Researcher: A loop glutamate stands out in a largely nonpolar site on our target, human Hikeshi.

The target sequence is: MFGCLVAGRLVQTAAQQVAEDKFVFDLPDYESINHVVVFMLGTIPFPEGMGGSVYFSYPDSNGMPVWQLLGFVTNGKPSAIFKISGLKSGEGSQHPFGAMNIVRTPSVAQIGISVELLDSMAQQTPVGNAAVSSVDSFTQFTQKMLDNFYNFASSFAVSQAQMTPSPSEMFIPANVVLKWYENFQRRLAQNPLFW

The starting minibinder is: TPYAKAMLLRWRAILYRKRGDLEKAIEKLEEALRLNPKDPYAYLSLGKIYKRKGELEKAKEAFERAIEINPDSPMAWWRLARLYEEEGDTEEALKELEEAYELAPENEEIKKELERLEK

The two are predicted to dock like this:
């Protein structure tokens, strides 16, 4: 469904589902993190007219969670890079995650994804410093991230005999990742703004 | 896979529910449950829809089924507590709300509701 990537860490692809329409990734040692990439895995698109609002949550000085709207992912924009280094003491945003936090530790932040109507998302305003907007820097970062993602995902390829899937788990064949990587890399080289 | 299809159906039901088409939402959730009968989030959605329709016994059954499948979900316990409160059964509402609080003690909404009912 969703993925969450921090530079220098293993990509997370198993979001914790905390409601019918809400998903969470834990970010341990969040104070060392400057940027987070949130993306759709591509196997399950949003229904037409829906998208994902992306939130960042960290504990404040009183240990209470503070949630901030980072931005959005949609079928038309299935990945986004968010800068979080400046958000660790910021003002909270209105958010839908109130009753859904199951596990908290003081050193762990969270990325929350709430599936919502596009019309409702259009009324929301992300915190002003979260988006990364440089095209040249974004293209270079994206290319390096795609290389890293491909190498990482390929290291988890398993034989059929090693698989013990649960009903809720999904798996990506390694050759699908390679095909996607090659196609994306070719398109990015032809048009850095095709995305 | 049948689980991926069930999830898409559940997403579709959320769309219908938010747009007020509760009958289509139920239809999609029932279809999703035929593909994945132990989906606690489908039952959670059904419970919310039945509550909006005023069918409170069906709402309770749905939330109880969600709890049976995933007792570690504070949302299902919280929703059930609210139903008991609306029926005037404060004692049972407190019981269910205490379970939600134990699962999510940092949730201010649950904490405030628990404190209110204990007065």
């Amino acid at each position: 469904m969703f993925g969450c990537l921090v530079a220098g860490r293993l990509v997370q692809t198993a979001a914790q589902q905390v409601a019918e329409d809400k998903f969470v990734f834990d970010l341990p040692d969040y104070e060392s993190i400057n940027h987070v990439v949130v993306f759709m895995l591509g196997t399950i698109p949003f229904p037409e007219g829906m998208g994902g609002s992306v939130y960042f949550s960290y504990p404040d000085s009183n240990g209470m969670p503070v949630w901030q709207l980072l931005g959005f992912v949609t079928n038309g924009k299935p990945s986004a890079i968010f800068k979080i280094s400046g958000l660790k003491s910021g003002e909270g945003s209105q958010h839908p995650f109130g009753a859904m936090n199951i596990v908290r530790t003081p050193s762990v932040a969270q990325i929350g994804i709430s599936v919502e109507l596009l019309d409702s998302m259009a009324q929301q305003t992300p915190v002003g410093n979260a988006a990364v907007s440089s095209v040249d820097s974004f293209t270079q970062f994206t290319q390096k991230m795609l290389d890293n993602f491909y190498n990482f995902a390929s290291s988890f390829a398993v034989s059929q005999a090693q698989m013990t899937p649960s009903p809720s788990e999904m798996f990506i064949p390694a050759n699908v990742v390679l095909k996607w990587y090659e196609n994306f890399q070719r398109r990015l080289a032809q048009n850095p703004l095709f995305w | 896979t049948p689980y991926a299809k069930a999830m898409l159906l559940r997403w579709r039901a959320i769309l219908y529910r938010k747009r007020g088409d509760l009958e289509k939402a139920i239809e999609k959730l029932e279809e999703a449950l035929r593909l994945n009968p132990k989906d606690p989030y489908a039952y959670l959605s059904l419970g919310k829809i039945y509550k909006r329709k005023g069918e409170l016994e069906k709402a309770k059954e749905a939330f109880e089924r969600a709890i049976e499948i995933n007792p570690d979900s504070p949302m299902a316990w919280w929703r059930l507590a609210r139903l008991y409160e609306e029926e005037g059964d404060t004692e049972e509402a407190l019981k269910e709300l205490e379970e939600a609080y134990e699962l999510a003690p940092e949730n201010e909404e649950i904490k405030k509701e628990l404190e209110r009912l204990e007065k």

How is each mutant judged?

Modeller: Structures and outcomes alike come from prediction, with nothing measured at the bench. Every swap is in the binder, and each mutant is compared with the reference, the best design so far.

Researcher: What comes of methionine 75 to leucine with tryptophan 78 to tyrosine, in helix 5?

Modeller: Predicted affinity rises sharply, and this becomes the reference. The starting binder has no reliable placement, whereas Leu75 now rests on target Ala19 and Met100, and Tyr78 on target Ala99. More compact side chains may let the helix settle closer, though neither swap can be credited alone.

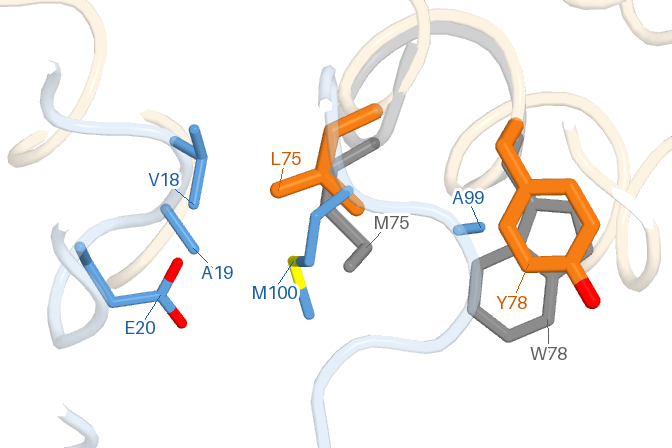
Methionine 75 to leucine and tryptophan 78 to tyrosine near target Ala19, Ala99 and Met100, with old side chains gray, new ones orange and target residues blue. Only one of the repeated predictions is pictured each time, with dashes for its possible hydrogen bonds; the text follows the consensus of the predictions, so the two can differ.

Researcher: And methionine 7 to tyrosine, lysine 18 to glutamine and tyrosine 78 to valine?

Modeller: That mutant is less likely to bind, by the model, and no longer docks convincingly. In the reference's helix 1, Met7 touches target Met1 and Ile44, and Lys18 lies against target Met50 and Leu117. Tyr78 also meets the target, so any of the swaps could be responsible.

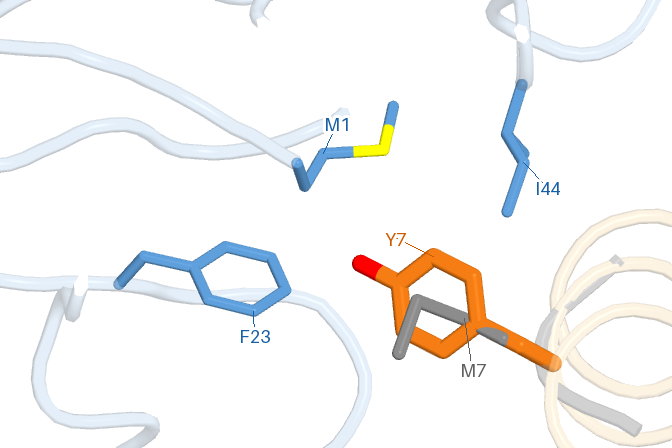
Methionine 7 to tyrosine, beside target Met1, Phe23 and Ile44.

Researcher: How about lysine 51 to arginine, proline 74 to tyrosine and alanine 104 to serine?

Modeller: Predicted affinity holds about level, so the reference stays. Pro74 touches target Asn101, while tyrosine hydrogen-bonds to the target backbone from Ala99 to Asn101. Ser104, in a binder loop, also bonds to Asn101, and position 51 remains unengaged. The added contacts bring no evident benefit.

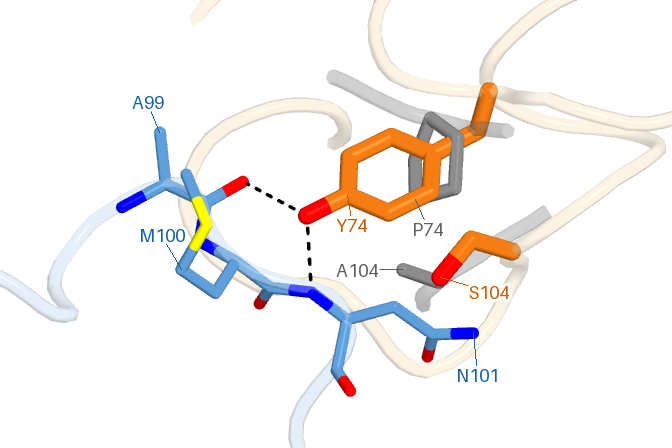
Proline 74 to tyrosine and alanine 104 to serine, with target Ala99, Met100 and Asn101.

Researcher: What about lysine 18 to glutamine with serine 45 to threonine?

Modeller: Predicted affinity falls steeply, and the placement becomes uncertain. Glutamine may cover target Met50 and Leu117 less well than lysine's long hydrocarbon stem. Alternatively, threonine's branch may crowd helix 3, where Ser45 only grazes target Glu20.

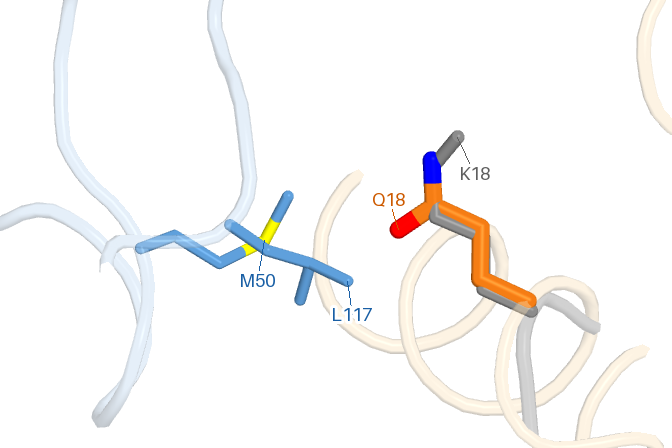
Lysine 18 to glutamine, overlaid near target Met50 and Leu117.

Researcher: Serine 45 to asparagine with glutamate 86 to arginine?

Modeller: The model makes binding far less likely and finds no dependable docking. Glu86, in helix 5, has no lasting target contact, and Ser45 only a marginal one, so the contacts don't explain this.

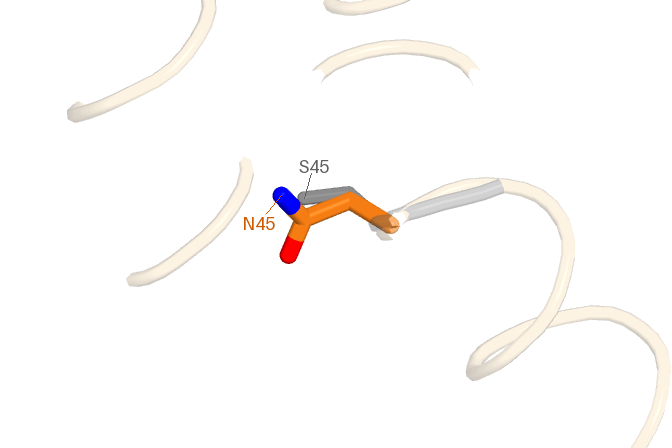
Close-up of serine 45 to asparagine.

Researcher: Take isoleucine 14 to histidine, lysine 18 to phenylalanine, arginine 79 to tyrosine and glutamate 106 to threonine.

Modeller: Predicted affinity falls a long way, leaving no trustworthy pose. In the reference, Ile14 sits against target Glu20, Asp21 and Met50, Arg79 forms a salt bridge with target Glu20, and Glu106 brushes target Arg104. Removing positive charges near an acidic loop plausibly hurts, but the swaps cannot be separated.

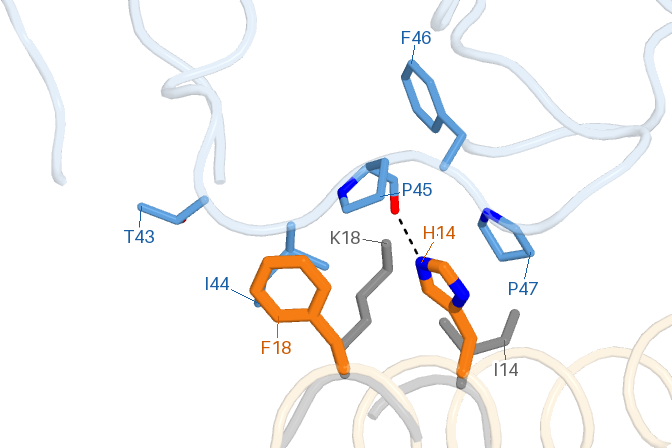
Isoleucine 14 to histidine and lysine 18 to phenylalanine, overlaid with target Thr43 through Pro47.

Researcher: Within helix 1, what of alanine 4 to isoleucine, lysine 5 to arginine, methionine 7 to phenylalanine and leucine 8 to methionine?

Modeller: Predicted affinity rises slightly, and all are carried forward. Phe7 adds target Phe23 to methionine's contacts. Target Ile44 stays against position 4, loosens from position 8 and gains binder Trp11, which leaves target Met1. Position 5 has no steady partner. The nonpolar surfaces may fit a little better overall.

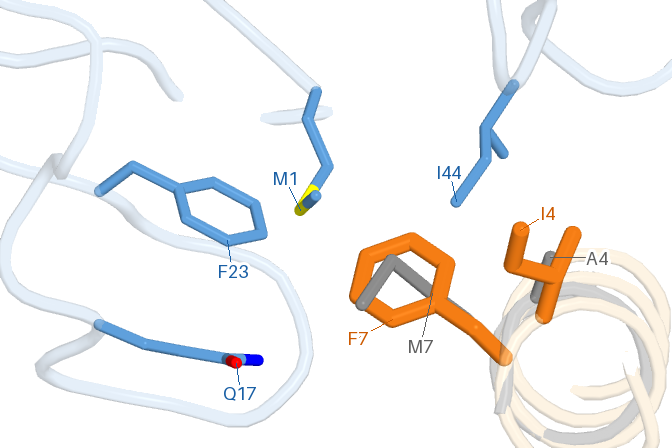
Methionine 7 to phenylalanine and alanine 4 to isoleucine, near target Met1, Phe23 and Ile44.

Researcher: And isoleucine 4 to valine, phenylalanine 7 to methionine, methionine 8 to phenylalanine and leucine 15 to methionine?

Modeller: This mutant is slightly more likely to bind, by the model, and becomes the reference. Position 7 gives up target Phe23, while Val4 and Phe8 stay by target Ile44, and Met15 keeps leucine's contacts with target Pro47 and Met50. The gain may lie elsewhere, as binder Asp72, Asn107 and Ile110 now engage the target loop from Gly98 to Asn101.

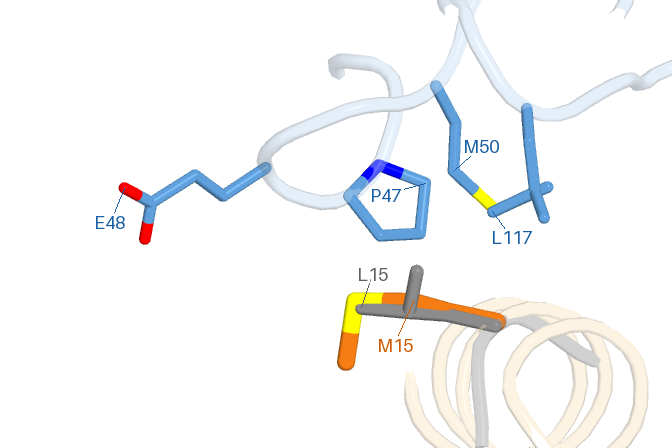
Leucine 15 to methionine, with target Pro47, Met50 and Leu117.

Researcher: What does tyrosine 3 to arginine do?

Modeller: Predicted affinity barely moves, and the swap is dropped. Unlike tyrosine, arginine reaches target Ser168, but among other shifts binder Arg17 loses its salt bridge to target Glu20. Gains and losses may cancel.

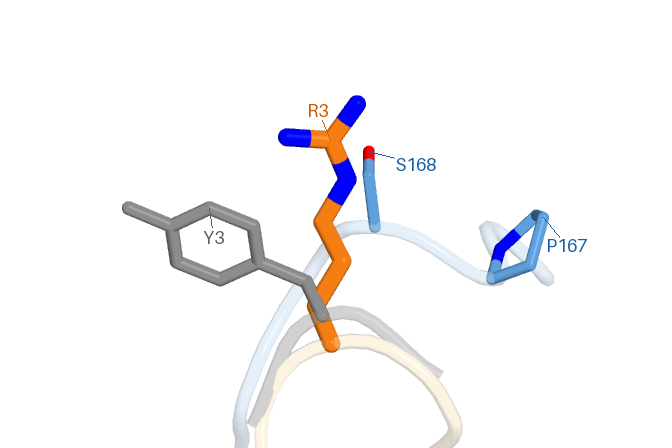
Tyrosine 3 to arginine, beside target Pro167 and Ser168.

Researcher: And serine 45 to asparagine alone?

Modeller: Binding becomes far less likely, by the model, with no reliable docking. Serine's faint contact with target Glu20 doesn't explain that much damage. Perhaps this spot has little room for a larger side chain.

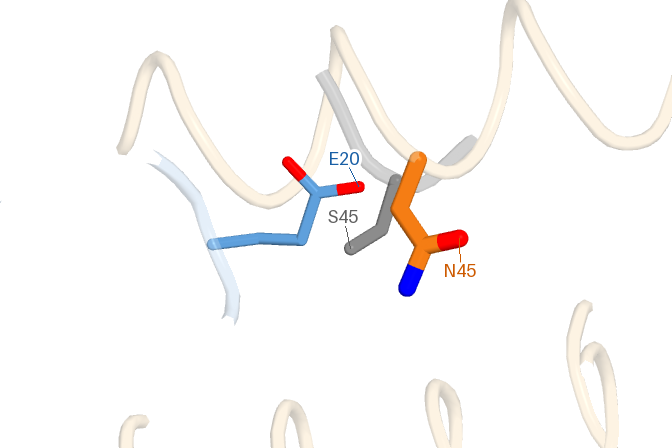
Serine 45 to asparagine, near target Glu20.

Researcher: What about arginine 10 to methionine, in helix 1?

Modeller: A slight rise in predicted affinity makes this the reference. Arginine skims target Gln17 and Glu20, and methionine only Glu20. The benefit may be indirect: binder Phe8 and Trp11 close onto target Ile44, and binder Tyr41 onto target Val18, although some contacts with target Pro47, Met50 and Asn101 lapse.

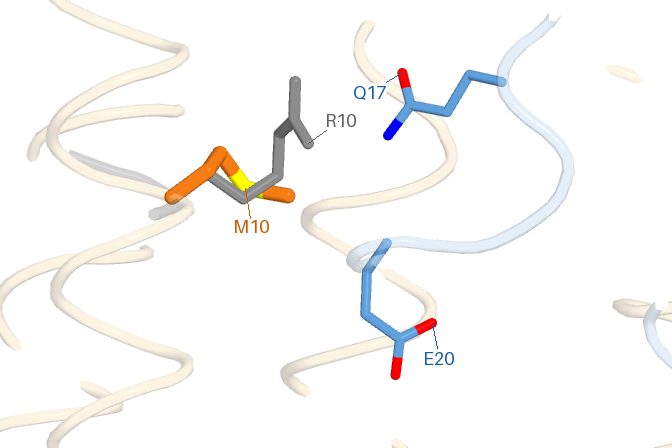
Arginine 10 to methionine, with target Gln17 and Glu20.

Researcher: Phenylalanine 8 to methionine, methionine 15 to leucine and serine 45 to asparagine?

Modeller: Predicted affinity falls slightly. Phe8 covers target Ile44, Pro45 and Pro47, whereas methionine hardly reaches Ile44. Leu15 keeps target Met50, and Asn45 still grazes target Glu20. Losing the ring may matter, and asparagine is evidently better tolerated here than before.

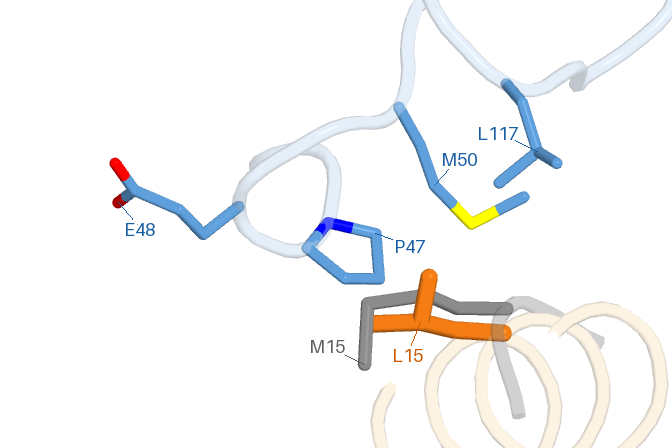
Methionine 15 to leucine, near target Pro47, Met50 and Leu117.

Researcher: How does glutamate 108 to tryptophan fare, in helix 7?

Modeller: It is about as likely to bind, by the model, so glutamate stays. Tryptophan keeps target Met64 and adds Pro65, but binder Phe8 leaves target Ile44 and binder Tyr41 leaves target Val18, possibly offsetting that.

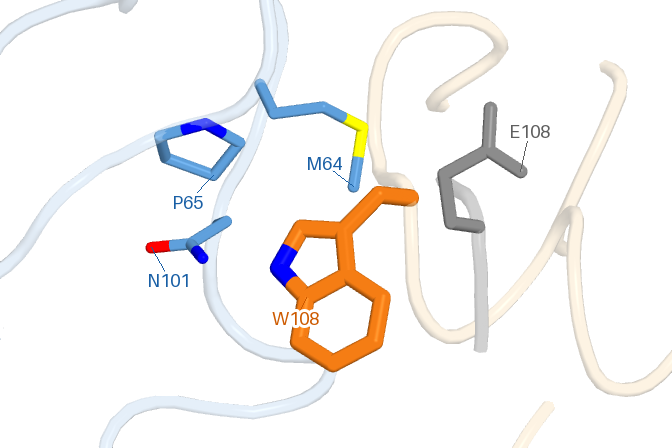
Glutamate 108 to tryptophan, beside target Met64 and Pro65.

Researcher: And methionine 15 to leucine together with glutamate 108 to tryptophan?

Modeller: Predicted affinity is essentially unchanged, and neither is kept. Trp108 again spans target Met64 and Pro65, while Leu15 takes methionine's place on target Met50. Either nonpolar side chain seems adequate at position 15.

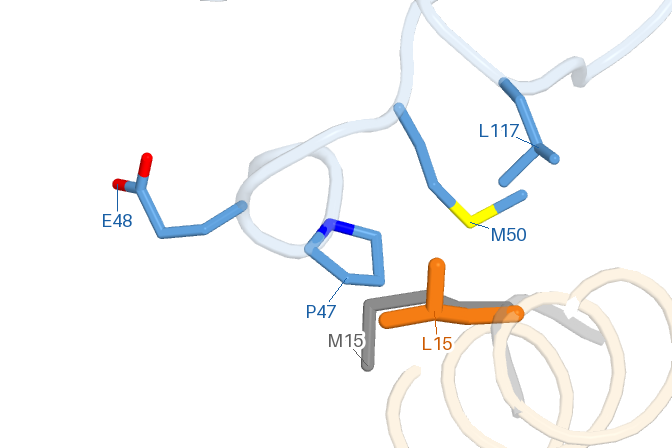
Methionine 15 to leucine, with target Pro47, Glu48 and Met50.

Researcher: What of methionine 15 to leucine with serine 45 to asparagine?

Modeller: Predicted affinity falls, so the reference stands. Leu15 adds target Leu117, but Asn45 has no steady partner, binder Met7 and Trp11 lose target Ile44, and binder Leu75 loses target Ala19. Since leucine looks neutral in the previous mutant, asparagine is the likelier cause.

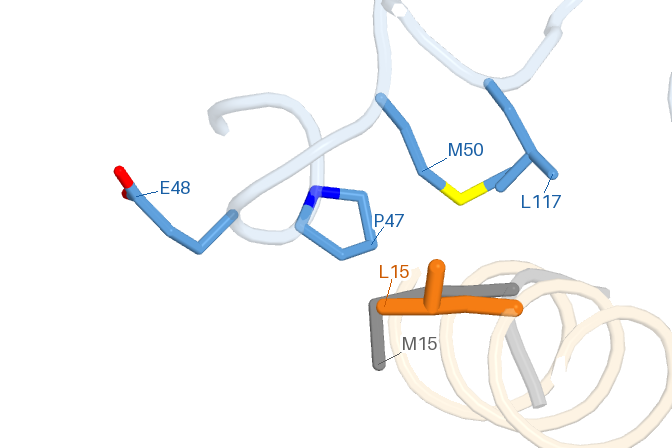
Methionine 15 to leucine, beside target Met50 and Leu117.

Researcher: Which design comes out best, and what does Hikeshi want from a binder?

Modeller: The best carries Val4, Arg5, Phe8, Met10, Met15, Leu75 and Tyr78. Its predicted affinity is far above the start's, with moderate confidence in the interface.

Its sequence is: TPYVRAMFLMWRAIMYRKRGDLEKAIEKLEEALRLNPKDPYAYLSLGKIYKRKGELEKAKEAFERAIEINPDSPLAWYRLARLYEEEGDTEEALKELEEAYELAPENEEIKKELERLEK

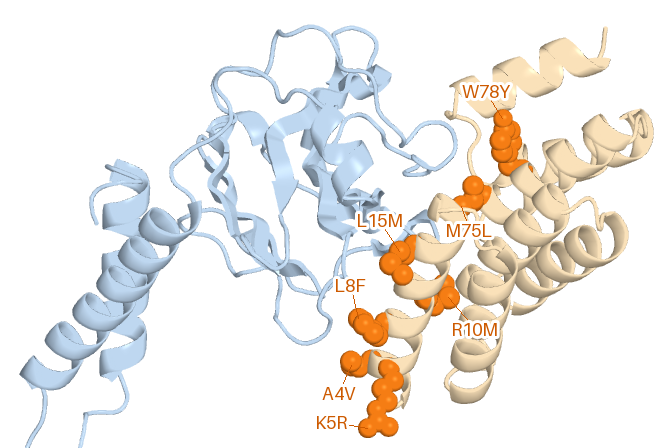
The whole complex, with the target pale blue, the binder pale orange and side chains that differ from the start as orange spheres.

Modeller: The predictions favor a nonpolar face on helix 1. Binder Trp11 nestles among target Phe2, Phe23, Phe46 and their neighbours, with binder Met7 and Phe8 on target Ile44, and methionine or leucine at 15 on target Met50. Positive side chains meet the acidic loop: binder Arg17, Lys48 and Arg79 pair with target Glu20, and binder Arg17 and Lys18 with target Asp21. Binder Tyr41 lies along target Gln17 to Glu20. Most of these roles rest on modelled contacts rather than isolated swaps.

The largest predicted gain comes from Leu75 and Tyr78 together, facing target Ala19, Ala99 and Met100. Extra bulk at binder positions 74 and 108 shows no clear benefit. The predictions favor keeping Lys18, since every mutant replacing it fares worse, albeit alongside other swaps, and keeping a small serine at 45, avoiding asparagine and possibly threonine.